# Tuning a minibinder against Bacteroides pyogenes dihydroorotate dehydrogenase

The target is dihydroorotate dehydrogenase from Bacteroides pyogenes, possibly just one domain of it, and the binder is an 88-residue helical miniprotein.

Target sequence: MGLGVRAHGILIPQRLLGVKVDGIVGKKTLEALNAQDPDKFFQTVFDARKKFLQDITAGSVKRYEARIGRKATEKELLTHTNKRFLKGWLNRLNDLKRL

Starting design: MSRPERALERLKRVARRIAKNRDSNATRLVDSIVRKIDETTDPKEAFRKIAPYVLIFASYFDDDDDDDVRRDLKELRRLFRFLRRELA

Predicted starting complex, target first:
Amino acid sequence: MGLGVRAHGILIPQRLLGVKVDGIVGKKTLEALNAQDPDKFFQTVFDARKKFLQDITAGSVKRYEARIGRKATEKELLTHTNKRFLKGWLNRLNDLKRL
Amino acid sequence: MSRPERALERLKRVARRIAKNRDSNATRLVDSIVRKIDETTDPKEAFRKIAPYVLIFASYFDDDDDDDVRRDLKELRRLFRFLRRELA
Repeated sequence: MGLGVRAHGILIPQRLLGVKVDGIVGKKTLEALNAQDPDKFFQTVFDARKKFLQDITAGSVKRYEARIGRKATEKELLTHTNKRFLKGWLNRLNDLKRL
Repeated sequence: MSRPERALERLKRVARRIAKNRDSNATRLVDSIVRKIDETTDPKEAFRKIAPYVLIFASYFDDDDDDDVRRDLKELRRLFRFLRRELA
């Protein structure tokens, strides 16, 4: 859970910048950052990270419901799927928005 | 020194503290932040230049559970918000 989220702290910005998505803050990544409108780039990164968290949650729910062969209850979602983590993930992301 | 200039100097120290003994990504981001502050006389221009770098730097550490890192990120955010109010 945390490993996938942590890896996207650099990978998502690199994809949005159109540079090699390798997790390495090198010259190309820094140059691309230097060219950005700060306000637009901030909003774009926030939106992309939010969508990522929502997508991995939805995928986790779909896989769980496929395995049990029915729609899950709220208790089951909060026990067996990424939905149990989503609130905490979004809270940490909102600290980024407050920058 | 003005209050924004003091805040920029403090931001450099806090970012360096977070990045100490971490990895080359952290070092490169902090070095870029420090260089842009040091090379830019106008605090408003310095803040504008560093803002995307501070965003990525904070994002890089936002999953770190170390108490010292969490405390220092809180101070970094506080300095950033102050600078944004005063300069942006």

The binder lays helix 3 across the target, with Leu55 on target Phe42, Ile56 against target Pro13, Leu33 and Phe41, and Asp62 paired with target Arg49. On one flank, helix 2 meets the target's Gly23–Val25 loop; on the other, helix 4 rests against its C-terminal end.

All structures here, and the effect of each mutation on binding, are computed rather than measured. Each mutant is built on and compared with the parent, the best design up to that point.

## 1. Arg48Ile/Leu55Ile

With Arg48Ile/Leu55Ile, predicted binding is unchanged. Binder residue 48 only grazes target Pro38 in either form, and Ile55 sits on target Phe42 as leucine does. Rearranging the branches of an aliphatic side chain apparently offers this surface nothing new.

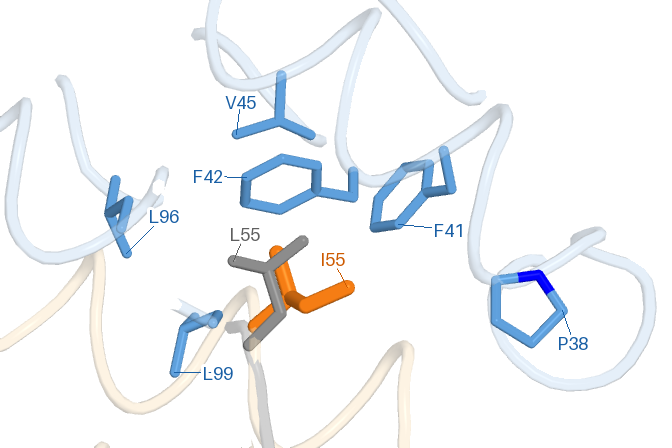
Leu55Ile near target Pro38, Phe42 and Leu99, with the old side chain gray, the new one orange and target residues blue. Dashes in these pictures mark polar contacts in a single prediction; the discussion ignores those that don't recur across predictions.

## 2. Asp63Glu

Asp63Glu leaves computed binding where it was. In the binder loop after helix 3, Asp63 lies against target Arg6 and hydrogen bonds with it and with Arg92. The longer glutamate gives this up and merely brushes target Val5, so those bonds seem dispensable.

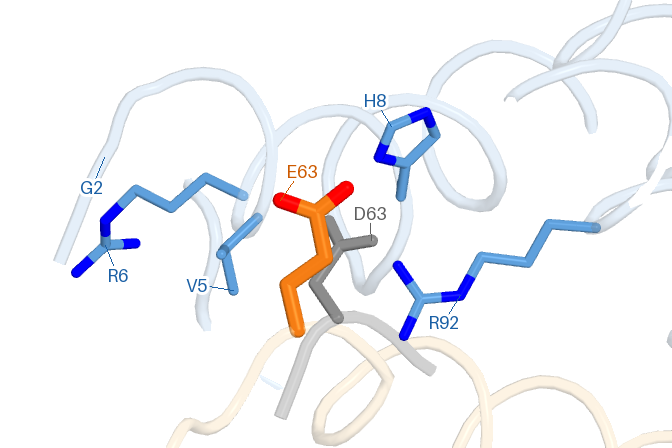
Asp63Glu with target Val5, Arg6 and Arg92.

## 3. Arg77Lys

Arg77Lys is predicted to bind about as well as the parent. On binder helix 4, the lysine keeps arginine's contact with target Leu99 and forms a salt bridge to target Asp95, as does binder Arg81. Meanwhile binder Asp62 loses its bridge to target Arg49, and the changes may cancel.

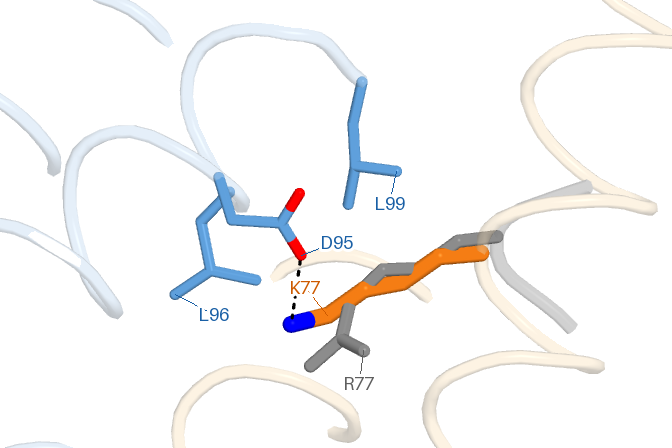
Arg77Lys beside target Asp95, Leu96 and Leu99.

## 4. Tyr53Asn/Ile56Gln

Tyr53Asn/Ile56Gln makes no real difference to predicted binding. Asn53 gives up the tyrosine's packing on target Leu30, Leu33 and Asn34, and its bond to the Leu30 backbone. Gln56 still lies on target Pro13 and Leu33 and adds a hydrogen bond to the Gly9 backbone, which may offset the loss.

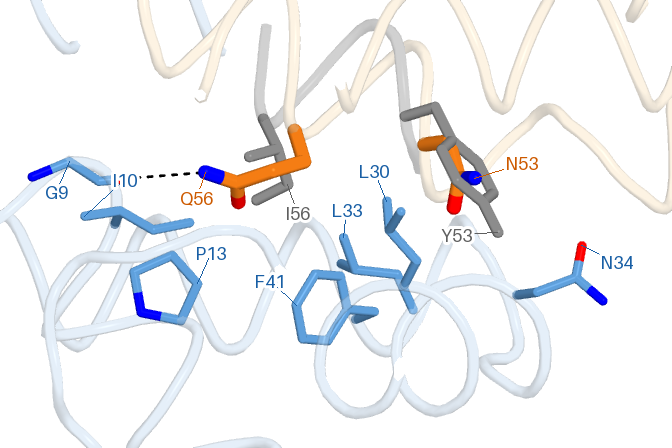
Tyr53Asn and Ile56Gln among target Gly9, Pro13, Leu30, Leu33 and Asn34.

## 5. Lys36Gln/Arg48Lys

After Lys36Gln/Arg48Lys, the modelled interaction holds steady. Gln36, on binder helix 2, lacks the lysine's hydrogen bond to target Asn34, and Lys48 makes no lasting contact. Neither original side chain appears essential in this parent.

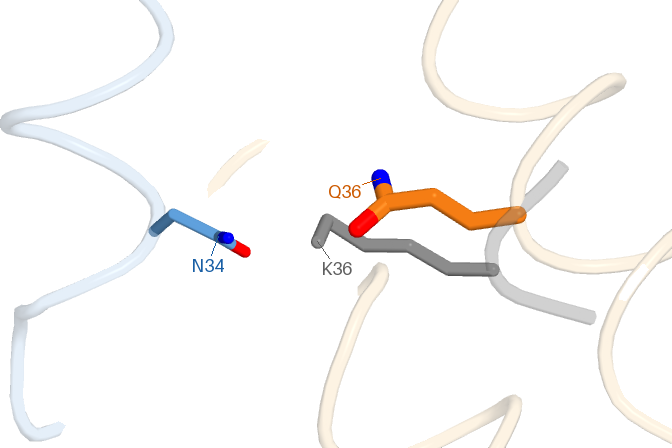
Lys36Gln next to target Asn34.

## 6. Leu55Trp

Leu55Trp leaves predicted binding unchanged. The indole stays on target Phe42 and extends to Leu99, but extra bulk and aromatic character are evidently not enough in themselves.

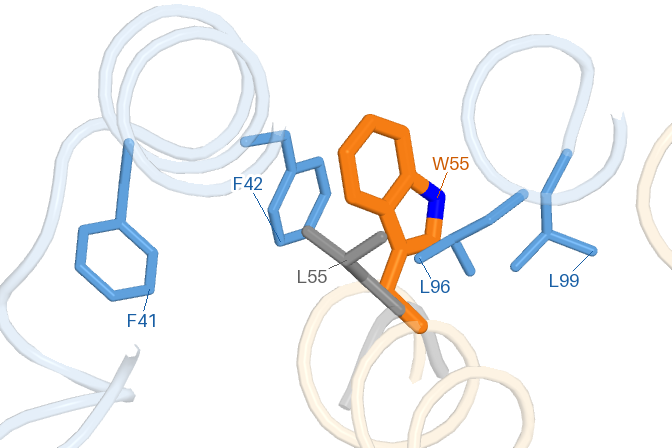
Leu55Trp with target Phe41, Phe42, Leu96 and Leu99.

## 7. Asp62Glu/Arg84Lys

For Asp62Glu/Arg84Lys, computed binding stays level. Glu62 preserves the salt bridge to target Arg49, while trading a backbone hydrogen bond with Arg92 for packing on Leu93. Lys84 leaves the target's Leu99 backbone to pair with Asp39. Both mutations conserve charge, and both residues find a suitable partner.

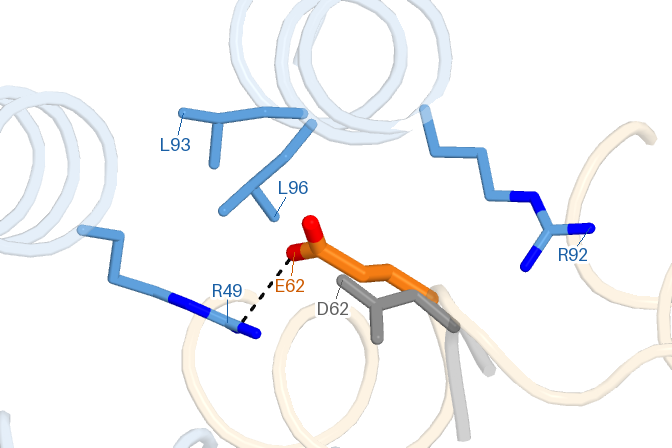
Asp62Glu beside target Arg49, Arg92 and Leu93.

## 8. Arg16Lys/Leu55Tyr

Arg16Lys/Leu55Tyr is predicted to improve binding. Residue 16, on binder helix 1, has no stable target contact before or after. Tyr55 keeps target Phe42 and adds Val45 and Leu99, while binder Asp62 settles against target Leu96. Fuller coverage of this hydrophobic patch is the likely explanation, though this pair alone cannot establish it. The mutant becomes the parent.

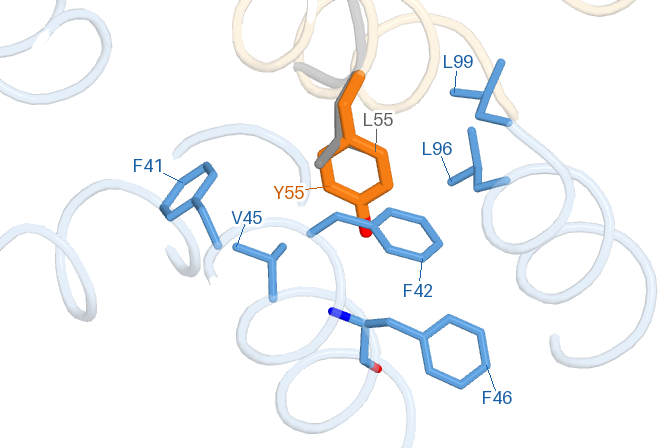
Leu55Tyr among target Phe42, Val45 and Leu99.

## 9. Asn25Leu/Ala58Thr

With Asn25Leu/Ala58Thr, computed binding drops sharply. The complex has no reliable predicted arrangement, so only the parent's contacts can guide us. There, binder Asn25 hydrogen bonds to the backbone of target Gly23 and Val25, which leucine's side chain cannot do. Binder Ala58 lies just off target Leu96 and Leu99, where a β-branched threonine might crowd the interface or strain the helix. Either could be responsible.

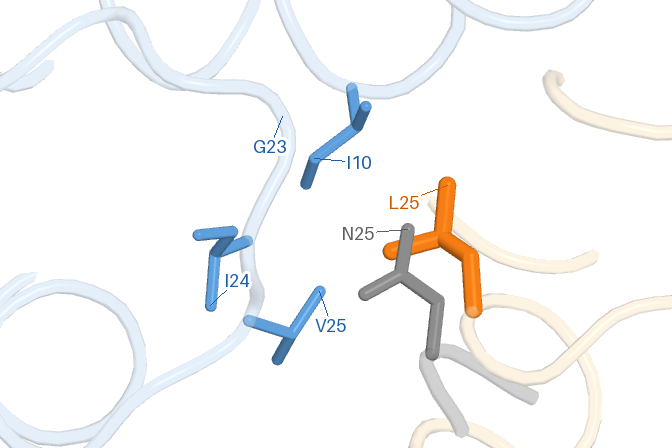
Asn25Leu at target Gly23, Ile24 and Val25.

## 10. Arg28Ala/Asp62Gln

Arg28Ala/Asp62Gln is predicted to bind worse. Ala28 still touches target Val25 but cannot make arginine's hydrogen bond to its backbone. Neutral Gln62 loses the salt bridge to target Arg49 and bonds to the Arg92 backbone instead. Polar links change on separate parts of the interface, and the cost cannot be assigned to either.

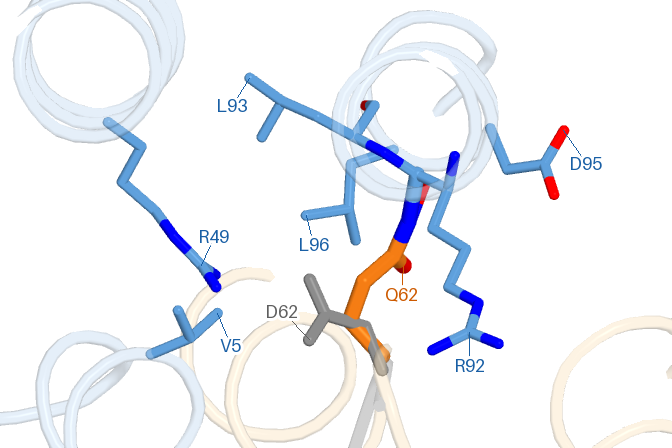
Asp62Gln with target Arg49, Arg92 and Leu96.

## 11. Tyr55Leu

When Tyr55Leu restores the starting residue, the modelled interaction gets weaker. Leucine packs on target Phe41 and Phe42 but falls short of Val45 and Leu99, and binder Asp62 leaves target Leu96. Since Lys16 is still present, this isolates the tyrosine as the useful mutation in mutant 8.

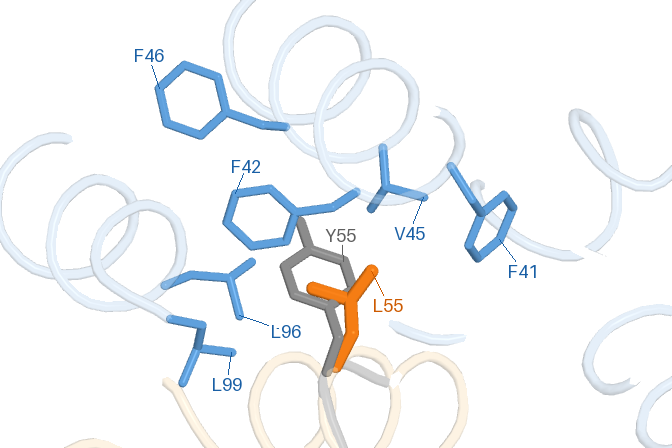
Tyr55Leu near target Phe41, Phe42, Val45 and Leu99.

## 12. Tyr53Gln/Tyr60Glu

Predicted binding is essentially unchanged by Tyr53Gln/Tyr60Glu. Of the tyrosine's contacts, Gln53 retains only target Leu33. Glu60 exchanges packing on target Ile10 for a salt bridge to Arg6, while binder Asp62 loses its bridge to target Arg49. The new charge pair may compensate for what is lost.

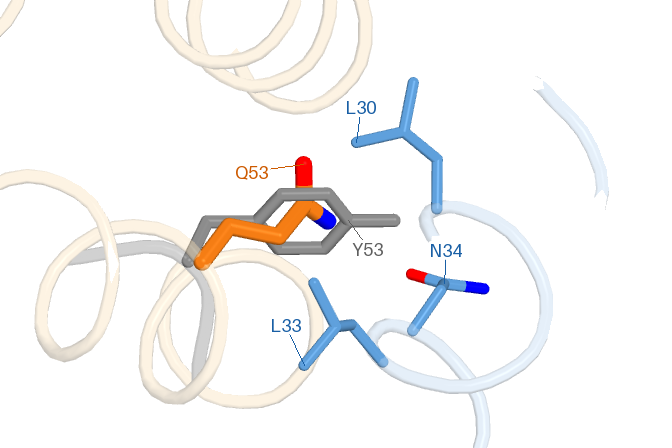
Tyr53Gln beside target Leu30, Leu33 and Asn34.

## 13. Ser59Gly/Asp62Gln

Ser59Gly/Asp62Gln has no appreciable effect on computed binding. Gly59 lacks the serine hydroxyl but hydrogen bonds to target Arg49 through its backbone. Gln62 again gives up the Arg49 salt bridge for the target's Arg92 backbone. That bridge is therefore not indispensable, at least alongside Gly59.

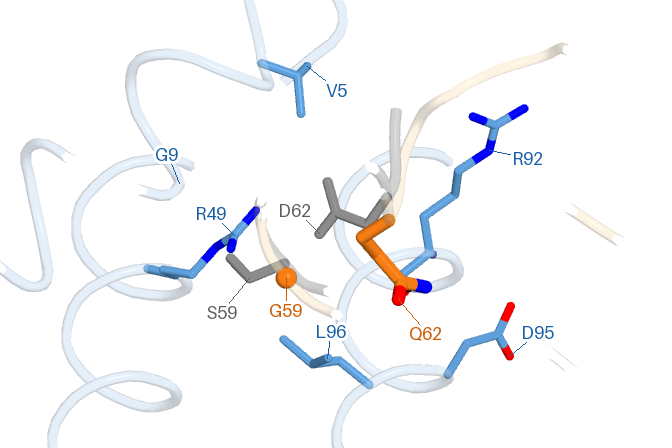
Ser59Gly and Asp62Gln with target Arg49, Arg92 and Leu96.

## 14. Arg28Ala/Ser59Gly

With Arg28Ala/Ser59Gly, predicted binding is improved. Both mutations remove hydrogen bonds: Ala28 simply packs on target Val25, and Gly59 only skims target Arg6 and Arg49. The gains appear along binder helix 3, where Ala51 and Pro52 now meet target Phe42 and Arg48 pairs with target Asp39, while Tyr53 leaves target Leu30.

Smaller side chains may let the helix seat differently. Each mutation has already appeared with Asp62Gln without benefit, but neither is tested alone, so the credit belongs to the pair. Both are carried into the new parent.

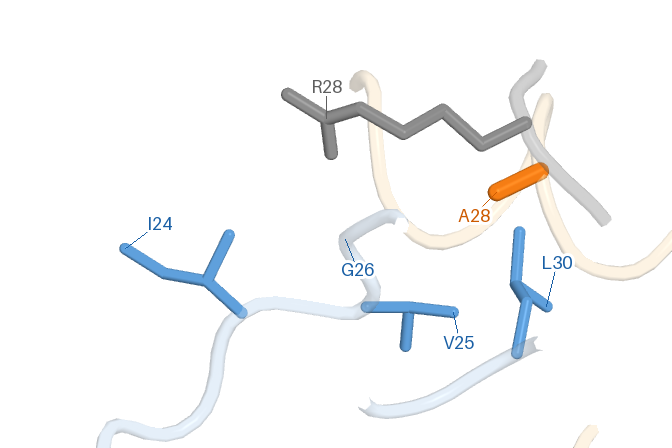
Arg28Ala near target Ile24, Val25 and Leu30.

## 15. Ser32Asn

Ser32Asn is predicted to impair binding. On binder helix 2, serine hardly reaches target Leu30, whereas asparagine packs on it and hydrogen bonds to target Asn34. These added contacts do not explain the decline, though burying a larger polar group may cost more than its bond returns.

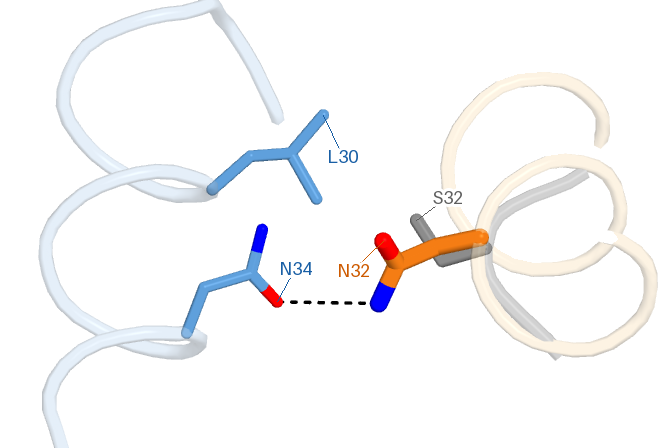
Ser32Asn with target Leu30 and Asn34.

## 16. Tyr53Ile/Phe61Glu

Computed binding goes down with Tyr53Ile/Phe61Glu. Tyr53 packs on target Leu33 and bonds to the Asn34 backbone, while isoleucine scarcely reaches either. Residue 61 is marginal to the interface in both forms, and binder Lys36 and Arg48 lose their links to target Asn34 and Asp39. Earlier parents tolerated losing Tyr53 in other pairings, so the new seating or the charge at 61 may matter here.

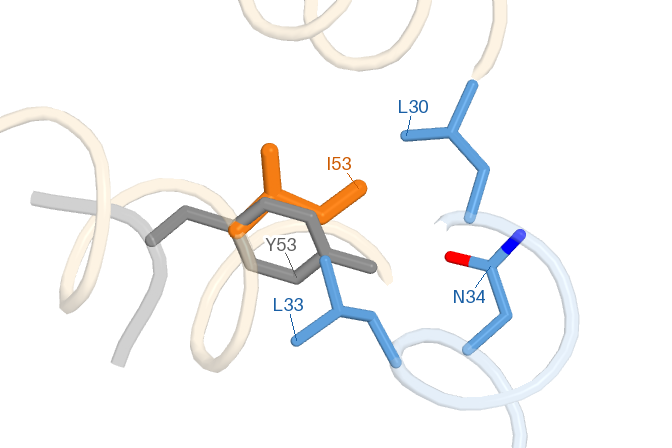
Tyr53Ile near target Leu30, Leu33 and Asn34.

## 17. Tyr60Trp/Asp62Trp

Tyr60Trp/Asp62Trp makes the modelled interaction much weaker. Trp60 keeps the tyrosine's contacts with target Arg6 and Ile10. Trp62 sacrifices the salt bridge that aspartate now makes with target Arg92 and spreads over target Met1, Val5, Leu53, Trp89, Arg92 and Leu96. The binder shifts, pulling Ala51 and Pro52 off target Phe42 and Arg48 away from target Asp39. The added bulk probably levers helix 3 out of its preferred position.

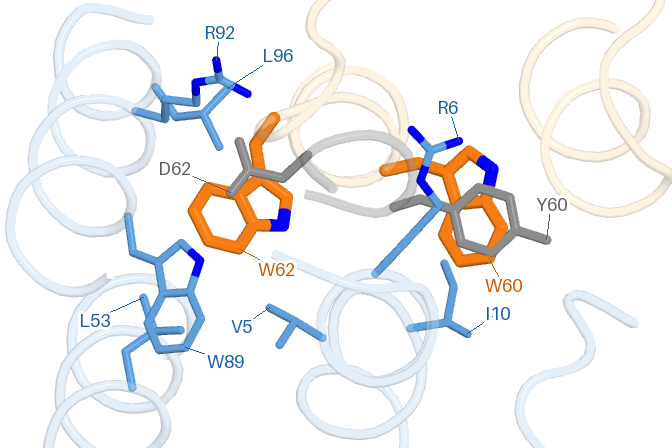
Tyr60Trp and Asp62Trp among target Arg6, Ile10, Trp89 and Arg92.

## 18. Tyr55Phe

Tyr55Phe is predicted to bind far better. In this parent, Tyr55 is surrounded by target Phe42, Val45, Phe46, Arg49, Leu93 and Leu96, and phenylalanine touches the same residues. Only the hydroxyl is gone, which suggests that it was costly to bury in a largely nonpolar pocket without a hydrogen bond. Binder Phe47 and Phe80 also gain packing on target Arg98. This mutant takes over as the parent.

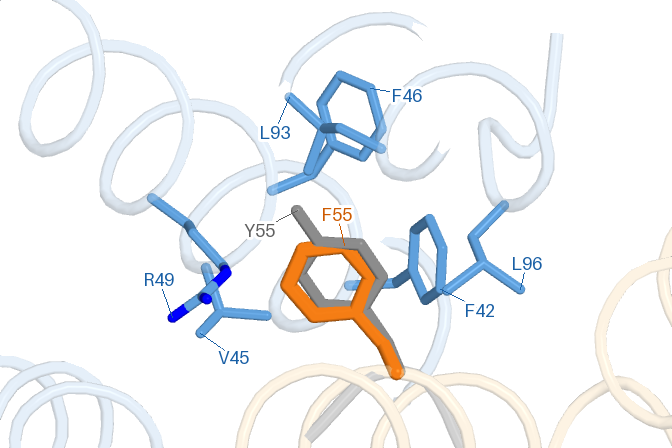
Tyr55Phe among target Phe42, Val45, Phe46, Arg49, Leu93 and Leu96.

## 19. Pro52Arg

Pro52Arg leaves predicted binding much the same. Arginine keeps proline's contacts with target Pro38 and Phe42, adds Leu33 and Phe41, and hydrogen bonds to the Leu33 backbone, while binder Phe80 loses target Arg98. The extra reach brings no net benefit, and proline stays.

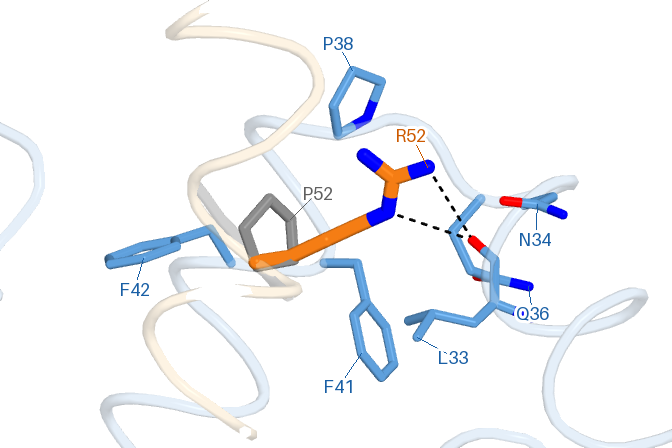
Pro52Arg with target Leu33, Pro38, Phe41 and Phe42.

## What this target wants from a binder

The best design is mutant 18, which carries Arg16Lys/Arg28Ala/Leu55Phe/Ser59Gly relative to the start. It is predicted to bind far better than the starting design, with a confidently modelled interface.

Final design: MSRPERALERLKRVAKRIAKNRDSNATALVDSIVRKIDETTDPKEAFRKIAPYVFIFAGYFDDDDDDDVRRDLKELRRLFRFLRRELA

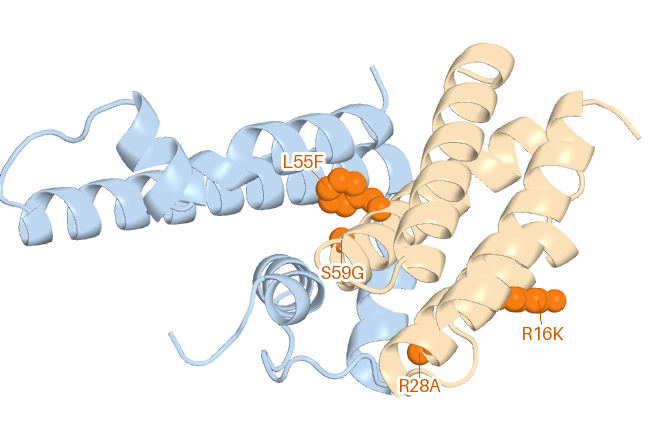
The final complex, with the target pale blue, the binder pale orange and the side chains that differ from the start as orange spheres.

Above all, the predictions favor phenylalanine at binder position 55, in the pocket formed by target Phe42, Val45, Phe46, Arg49, Leu93 and Leu96. Tyrosine comes next, while isoleucine and tryptophan, tried in the starting design, only match leucine. The predictions also favor small residues at 28 and 59 together, with Ala51 and Pro52 resting on target Phe42.

Around this core, the preferred model keeps binder Asn25 bonded to the target's Gly23–Val25 backbone, Tyr53 and Ile56 on target Leu33, and Phe80 on target Leu96 and Arg98. Charges are largely complementary at the rim: binder acids at 23, 62 and 64 face target Arg6 and Arg92, and arginines at 48, 77 and 81 face target Asp37, Asp39 and Asp95. Where tested, individual rim contacts are often replaceable.

The predictions argue most strongly against Asn25Leu/Ala58Thr and against paired tryptophans at 60 and 62. They also disfavor asparagine at 32, Tyr53Ile/Phe61Glu and Arg28Ala/Asp62Gln. Additional contacts alone are a poor guide here, and the largest predicted gain comes from removing a hydroxyl from a ring already in its pocket.